User: The target is the LexA repressor from Enterobacterales: MPVRLYDAGVPCGFPSPAQDYLEQRLSLDDICIRHPESTYLVRAEGQSMQDAGILDGDLLVVECFYRAQHGDIVIATVDGEFTCKRLQLLPRPMLFPANPAFAPIPLGDDIETVIFGVVRHAIHTL
The starting design is a 64-residue minibinder: SSLPERILRRQQRKAKRKILRKFKRARAKAESYESARDAFKDMFEDWEKMEKKYARKMARIRAQ

In silico complex, binder last:
Amino acid sequence: MPVRLYDAGVPCGFPSPAQDYLEQRLSLDDICIRHPESTYLVRAEGQSMQDAGILDGDLLVVECFYRAQHGDIVIATVDGEFTCKRLQLLPRPMLFPANPAFAPIPLGDDIETVIFGVVRHAIHTL
Amino acid sequence: SSLPERILRRQQRKAKRKILRKFKRARAKAESYESARDAFKDMFEDWEKMEKKYARKMARIRAQ
């Protein structure tokens, strides 16, 4: 459902009053979902990604068709436990938390890891 | 933990690996957005069933 976008930002002040606001309408689906056929919604749990702005209870938009790239936030399993982490491919393959209380996880033959998809958006309800 | 509990946990780890191998094969074969989604959906359904199965089994062992 498209809604008006005010392009000037909102510092609790004045939207840009004279620019073609009706021509700048967006649907949240168009912003968040590029390929509905390969997109899943999952609920975030826990604190390991809080420094990346992913909070407990957030709704995550996950794209599962394209392969994850270096720097992507991914949904994966590590030794049979689901996790959300940042993927490092260089210099060594690793999964990094965005929280110093949690340890990085090397990706190698001695740890079973399966990557399921790439987190594109986190929707936090206030 | 008891010997029956350790055996059950080992069985569950094997079941988890089987689900993940099936997912990896299905994902590797996926050539459309829909087939990739289906592989993901099937994996989560299998996972939920597996967790419920092993939770019931563990509860029975601990009630003895």
């Amino acid at each position: 459902m498209p809604v008006r976008l005010y392009d000037a930002g909102v510092p609790c002040g004045f939207p840009s009053p004279a620019q073609d606001y009706l021509e700048q309408r967006l649907s949240l689906d168009d912003i968040c979902i590029r390929h509905p056929e390969s997109t899943y919604l999952v609920r975030a749990e826990g604190q390991s990604m809080q420094d990346a702005g992913i909070l407990d209870g957030d709704l995550l938009v996950v794209e599962c068709f394209y392969r994850a790239q270096h720097g992507d936030i991914v949904i994966a399993t590590v030794d049979g436990e689901f996790t959300c982490k940042r993927l490092q491919l260089l210099p060594r393959p690793m999964l990094f938390p965005a929280n110093p209380a949690f340890a990085p996880i090397p990706l190698g033959d001695d740890i079973e890891t399966v990557i399921f998809g790439v987190v594109r958006h986190a929707i936090h309800t206030l | 933990s008891s010997l029956p509990e350790r055996i059950l946990r080992r069985q569950q780890r094997k079941a988890k690996r089987k689900i993940l191998r099936k997912f990896k094969r299905a994902r590797a074969k996926a050539e459309s957005y829909e087939s990739a989604r289906d592989a993901f959906k099937d994996m989560f359904e299998d996972w939920e069933k597996m967790e419920k199965k092993y939770a019931r089994k563990m509860a029975r062992i601990r009630a003895q």
How does it sit on the target?

Advisor: The model cannot place this helical binder reliably. All structures and binding outcomes here are computed, and none has been checked by experiment.

User: Does M43->E in the binder hurt or help binding?

Advisor: It is predicted to hurt. A greasy side chain on helix 2 becomes an acid, but neither version docks convincingly, so contacts cannot explain the drop. The start remains the parent sequence, the best design so far.

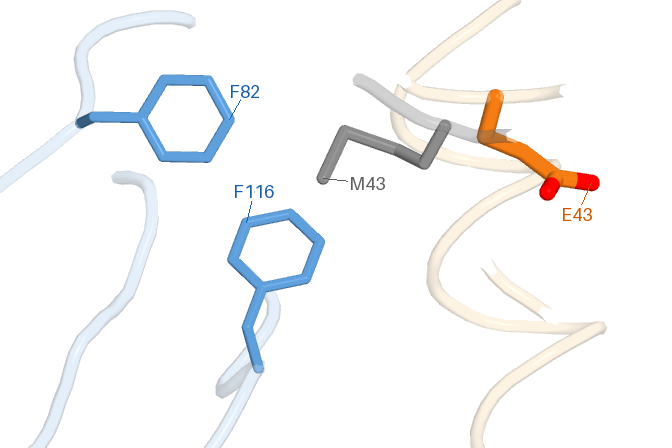
M43->E near target F82 and F116, with the old side chain gray, the new one orange and target residues blue. Dashes in these pictures mark polar contacts in a single prediction; only those that persist from model to model count as bonds in the text.

User: Does binding get worse or better with K16->I, F23->L, F40->L and K41->R?

Advisor: Worse, the prediction says. The mutant trims two aromatics, removes one positive charge and swaps another, and still finds no reliable placement.

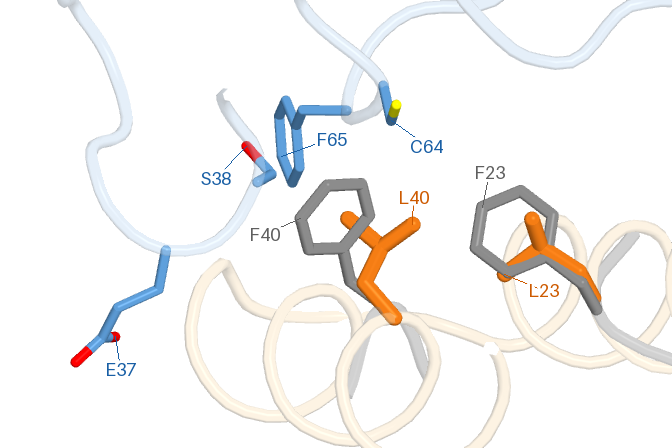
F40->L and F23->L near target S38, C64 and F65, with the old binder laid onto the new pose.

User: Do R17->E, K24->M, E31->Y and D38->M push affinity up or down?

Advisor: Down, as modelled. One charge is reversed and three are removed, but with the docking still uncertain, no cause stands out.

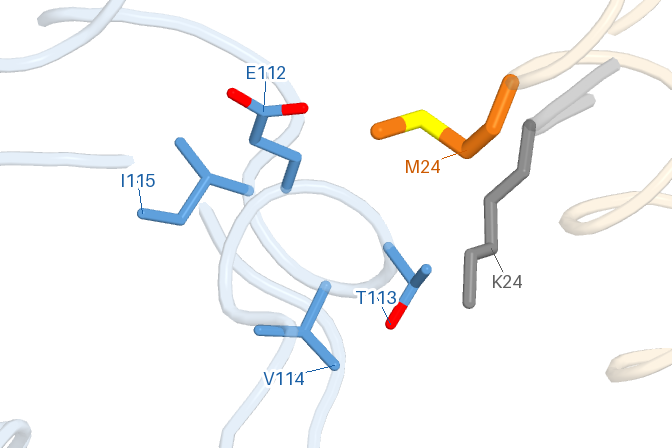
K24->M near target E112, T113, V114 and I115.

User: True or false: the mutant with L20->Y, F23->M, E31->Q and E34->M outperforms the parent sequence.

Advisor: False, it is expected to underperform. Reshaping two hydrophobic residues on helix 1 and removing two acids leaves the placement unresolved, so the start stays.

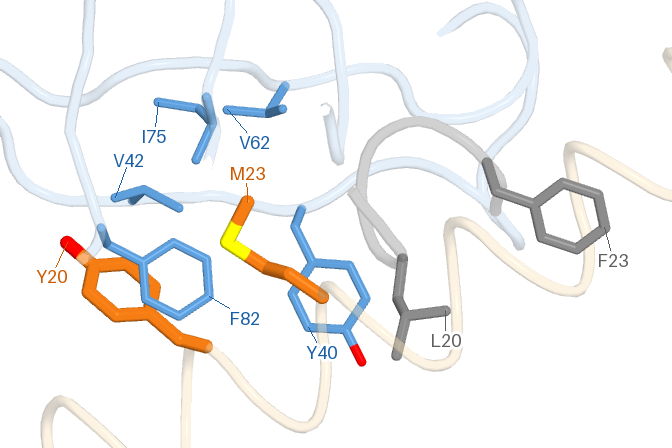
L20->Y and F23->M near target Y40, V42 and F82, with the old binder laid onto the new pose.

User: Would F40->V make a stronger or weaker binder?

Advisor: Far stronger, by prediction. The binder now docks convincingly, with its V40 on helix 2 against target Y40, in a strand, and C64, in a loop. The space probably suits a compact hydrophobic side chain and is too tight for a phenyl ring. This mutant becomes the parent sequence.

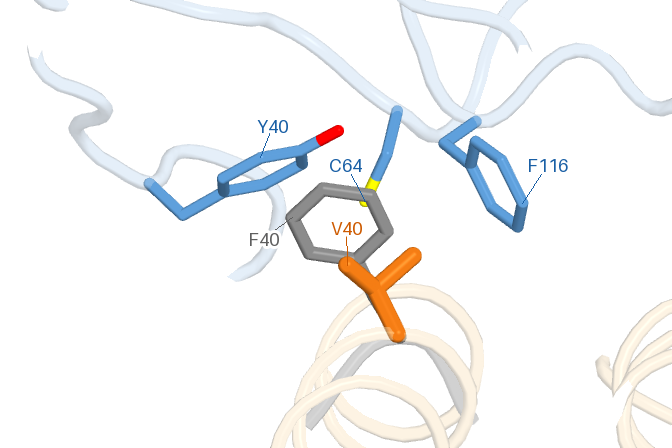
F40->V near target Y40, C64 and F116.

User: Is Y33->V an upgrade over that?

Advisor: No, it is a large predicted downgrade. Binder Y33 lies across target loop residues H35, E37, S38, F65 and Y66, and hydrogen-bonds to Y66. Valine reaches only H35 and F65, and binder R37 loses its hydrogen bond to the target E37 backbone. Valine seems too short to span these loops.

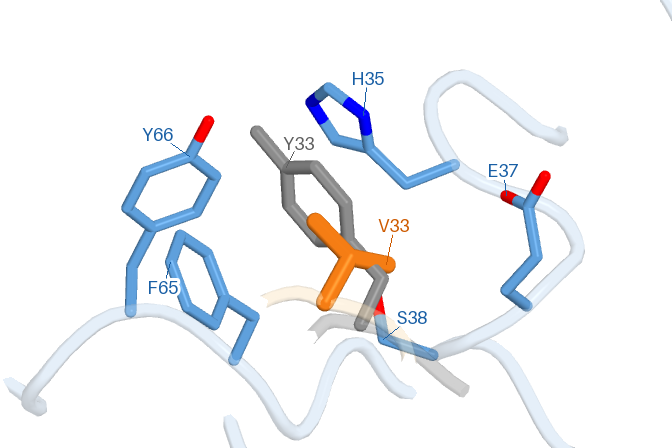
Y33->V near target H35, E37, S38, F65 and Y66.

User: Does E34->R hurt or help?

Advisor: It helps, according to the model. Both side chains rest against target E37, so the likely gain comes from replacing like charges with opposite ones. R34 joins the parent sequence.

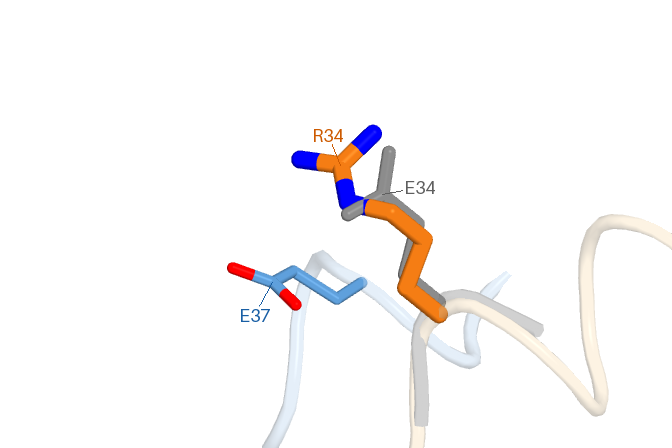
E34->R beside target E37.

User: Is binding worse or better with F23->N, R27->V, E31->H and W47->F?

Advisor: Much worse in the prediction, and the docking becomes unreliable. In the parent sequence, F23 covers target V114 and F116, R27 hydrogen-bonds to the backbone of target C64 and F65, E31 grazes target F65, and W47 meets target G80 and F82. Several supports are altered together, so no single change takes the blame.

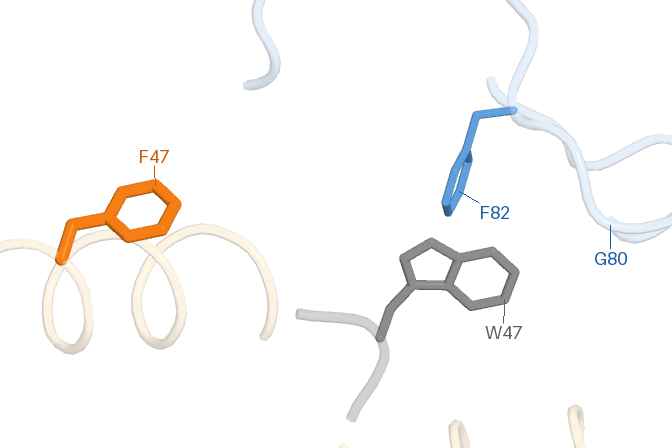
W47->F near target G80 and F82, with the mutant laid onto the earlier design's pose.

User: Does R27->Q move affinity up or down?

Advisor: Predicted affinity goes down. This helix 1 residue gives up its hydrogen bonds to the backbone of target C64 and F65 and bonds to the backbone of target I115 instead. Arginine's length and multiple donors probably hold the loop better, and R27 stays.

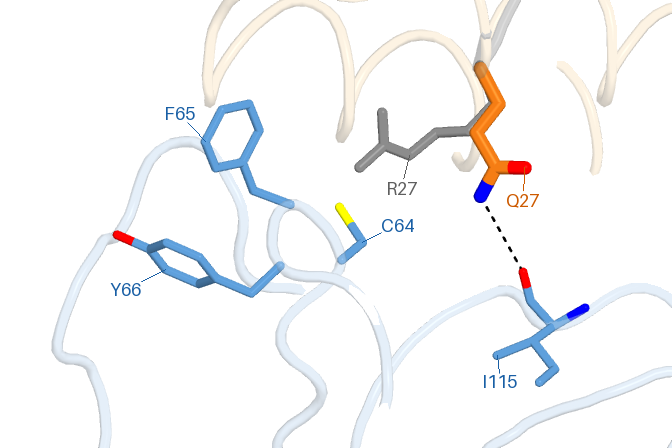
R27->Q near target C64, F65, Y66 and I115.

User: True or false: R34->L beats the parent sequence.

Advisor: False, its computed binding is far poorer. Leucine still touches target E37 but cannot complement its charge. Binder K41 gains a backbone hydrogen bond to target Y40, while binder A36 leaves target C64 and binder R37 loses its bonds to the backbone of target P36 and E37. This suggests that helix 2 shifts unfavorably.

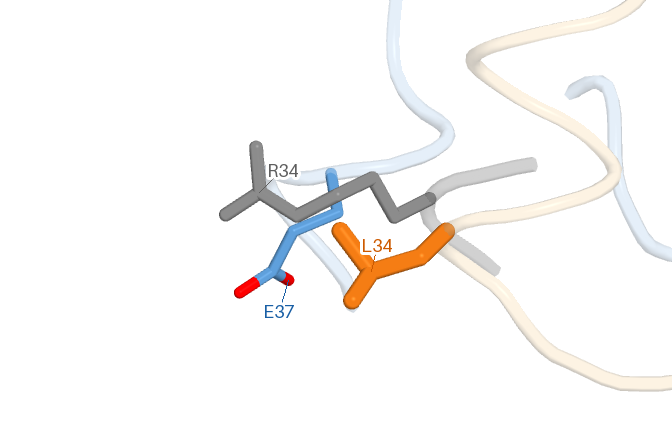
R34->L beside target E37.

User: Would K24->Q, A36->L, R37->K and M43->Q give a stronger or weaker binder?

Advisor: A far weaker one is predicted, with no dependable placement. In the parent sequence, K24 meets target V114, A36 nestles against target C64 and F65, R37 bonds to the backbone of target P36 and E37, and M43 lies on target F82 and F116. This mutant cannot separate the effects of the changes.

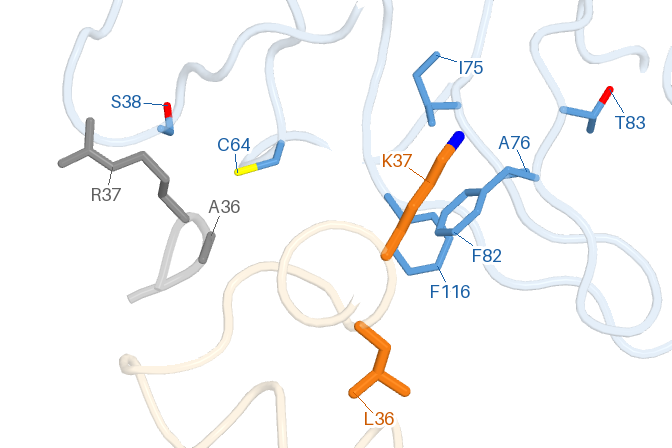
A36->L and R37->K with target S38, C64, F82 and F116, the mutant laid onto the earlier design's pose.

User: Is A36->L alone an upgrade?

Advisor: No, the model makes it a steep downgrade, and again the docking is uncertain. Alanine's methyl group fits beside target C64 and F65, where leucine presumably has no room. This change could account for the previous result, though that does not clear the other three.

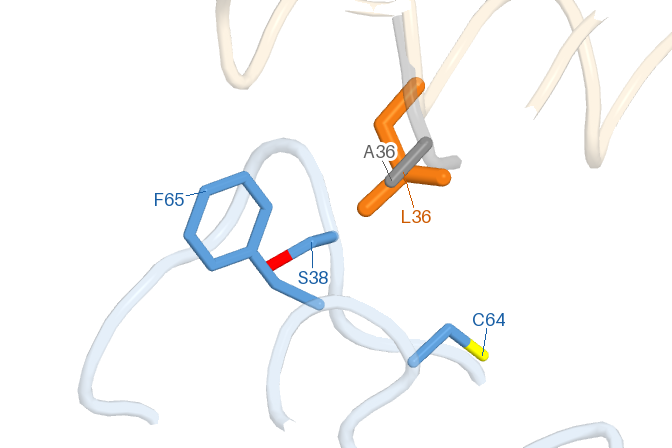
A36->L near target S38, C64 and F65.

User: Do F23->Y, K24->L, Y33->M and K41->M hurt or help?

Advisor: They help predicted binding. Binder Y23 keeps the contact with target V114 and F116, and L24 offers target V114 a fully nonpolar partner. Binder M33 spans the same loop residues as tyrosine, without the hydrogen bond to target Y66. Binder M41 reaches target Y40, whereas lysine has no lasting contact.

Elsewhere, binder F44 gains target V42 and binder A36 loses target C64. Better hydrophobic coverage of the strands may explain the gain, but no change earns the credit alone. All four enter the parent sequence.

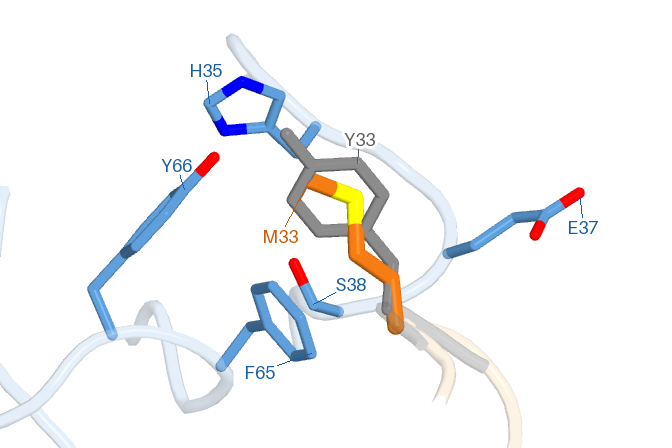
Y33->M near target H35, E37, S38, F65 and Y66.

User: Does binding get worse or better with F44->Q?

Advisor: It is expected to get much worse. Binder F44, on helix 2, sits on a hydrophobic patch formed by target strand residues Y40, V42 and F82. Glutamine only brushes Y40, and its polar amide is probably a poor match for that surface.

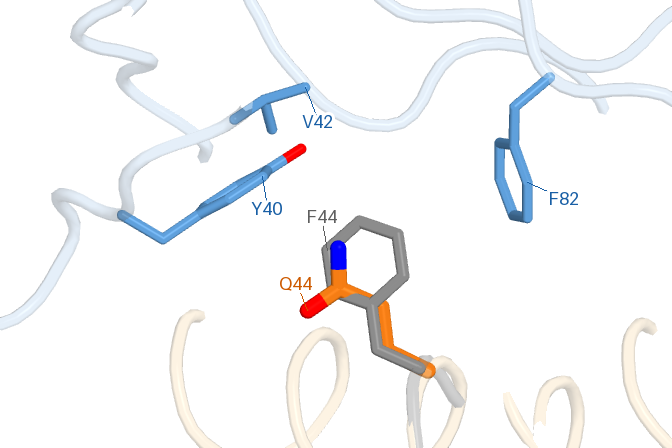
F44->Q near target Y40, V42 and F82.

User: And does F44->I push affinity up or down?

Advisor: Sharply down in the model, which can no longer place the binder reliably. Isoleucine is hydrophobic too, so the patch seems to need the reach or flat face of the ring. F44 stays.

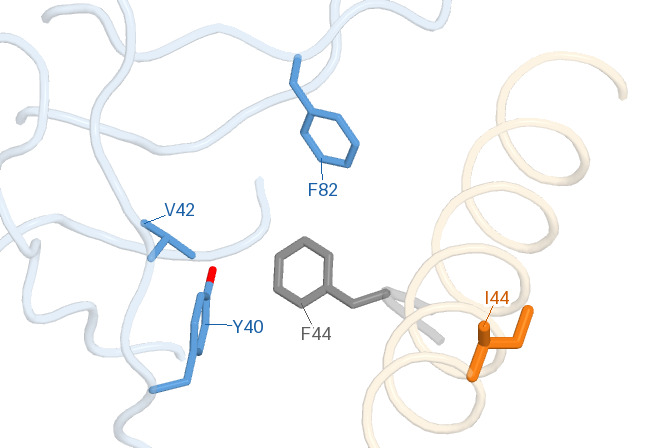
F44->I near target Y40, V42 and F82, with the mutant laid onto the earlier design's pose.

User: True or false: V40->L outperforms the parent sequence.

Advisor: False, it is predicted to bind less well. Leucine keeps target Y40 and C64 and adds F116, and binder R17 gains a salt bridge with target E112, yet binder F44 loses target V42. The extra bulk may disturb the helix's seating, in keeping with phenylalanine's poor showing at position 40. More contacts need not mean a better fit.

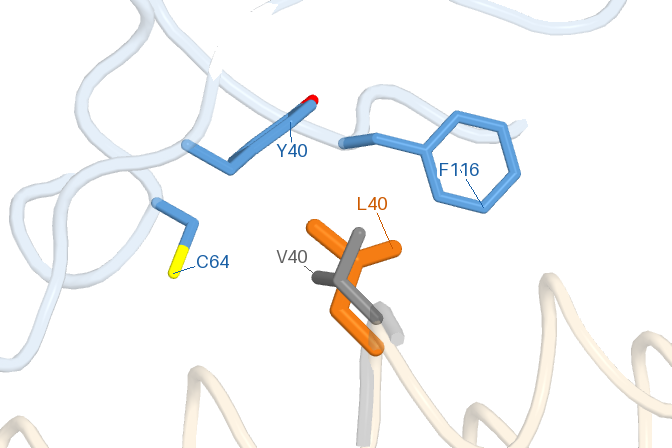
V40->L near target Y40, C64 and F116.

User: Would M33->R make the binder stronger or weaker?

Advisor: Neither; predicted binding is comparable. Arginine still lies along target H35, E37, S38 and F65, and hydrogen-bonds to Y66 where methionine rests against it. Taken with tyrosine and valine, this suggests that reach matters more than charge here. M33 stays.

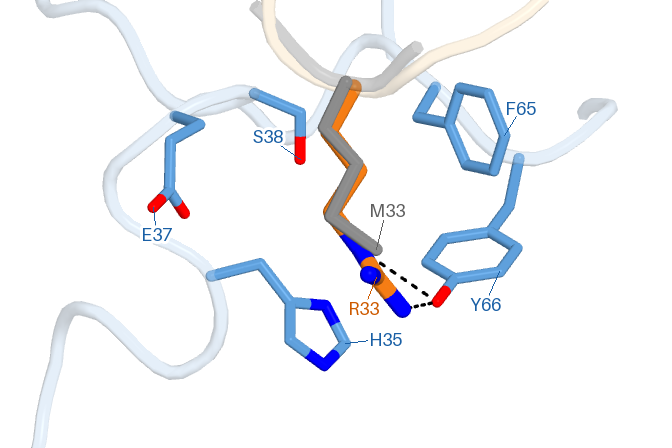
M33->R near target H35, E37, S38, F65 and Y66.

User: Which design ranks highest overall?

Advisor: The one carrying F23->Y, K24->L, Y33->M, E34->R, F40->V and K41->M. Its interface is modelled with confidence, and its predicted binding is far better than the start's.

Its sequence is: SSLPERILRRQQRKAKRKILRKYLRARAKAESMRSARDAVMDMFEDWEKMEKKYARKMARIRAQ

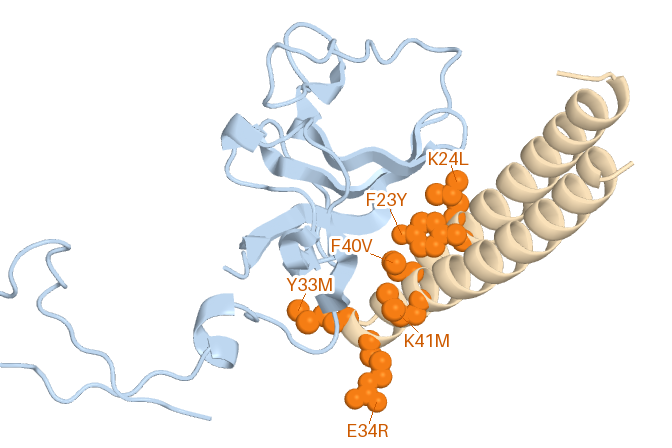
The whole complex, with the target pale blue, the binder pale orange and side chains that differ from the start as orange spheres.

User: What does this target want from a binder?

Advisor: The predictions favor a closely fitted hydrophobic face on helix 2: tiny A36, compact V40 and aromatic F44, set against target F65, C64, Y40, V42 and F82. Binder M41, M43 and W47 extend that face, and L20, Y23 and L24 on helix 1 cover the strands around target V114 and F116, though their separate contributions are less certain.

At the target's loops, they favor a long side chain at binder position 33, arginines at 27 and 37 to hydrogen-bond with the backbone, and a positive charge at 34, which in this design forms a salt bridge with target E37. Binder K16 makes another with target E81. They disfavor extra bulk at binder positions 36 and 40, shorter side chains at 27 and 33, an acid or leucine at 34, and loss of the ring at 44.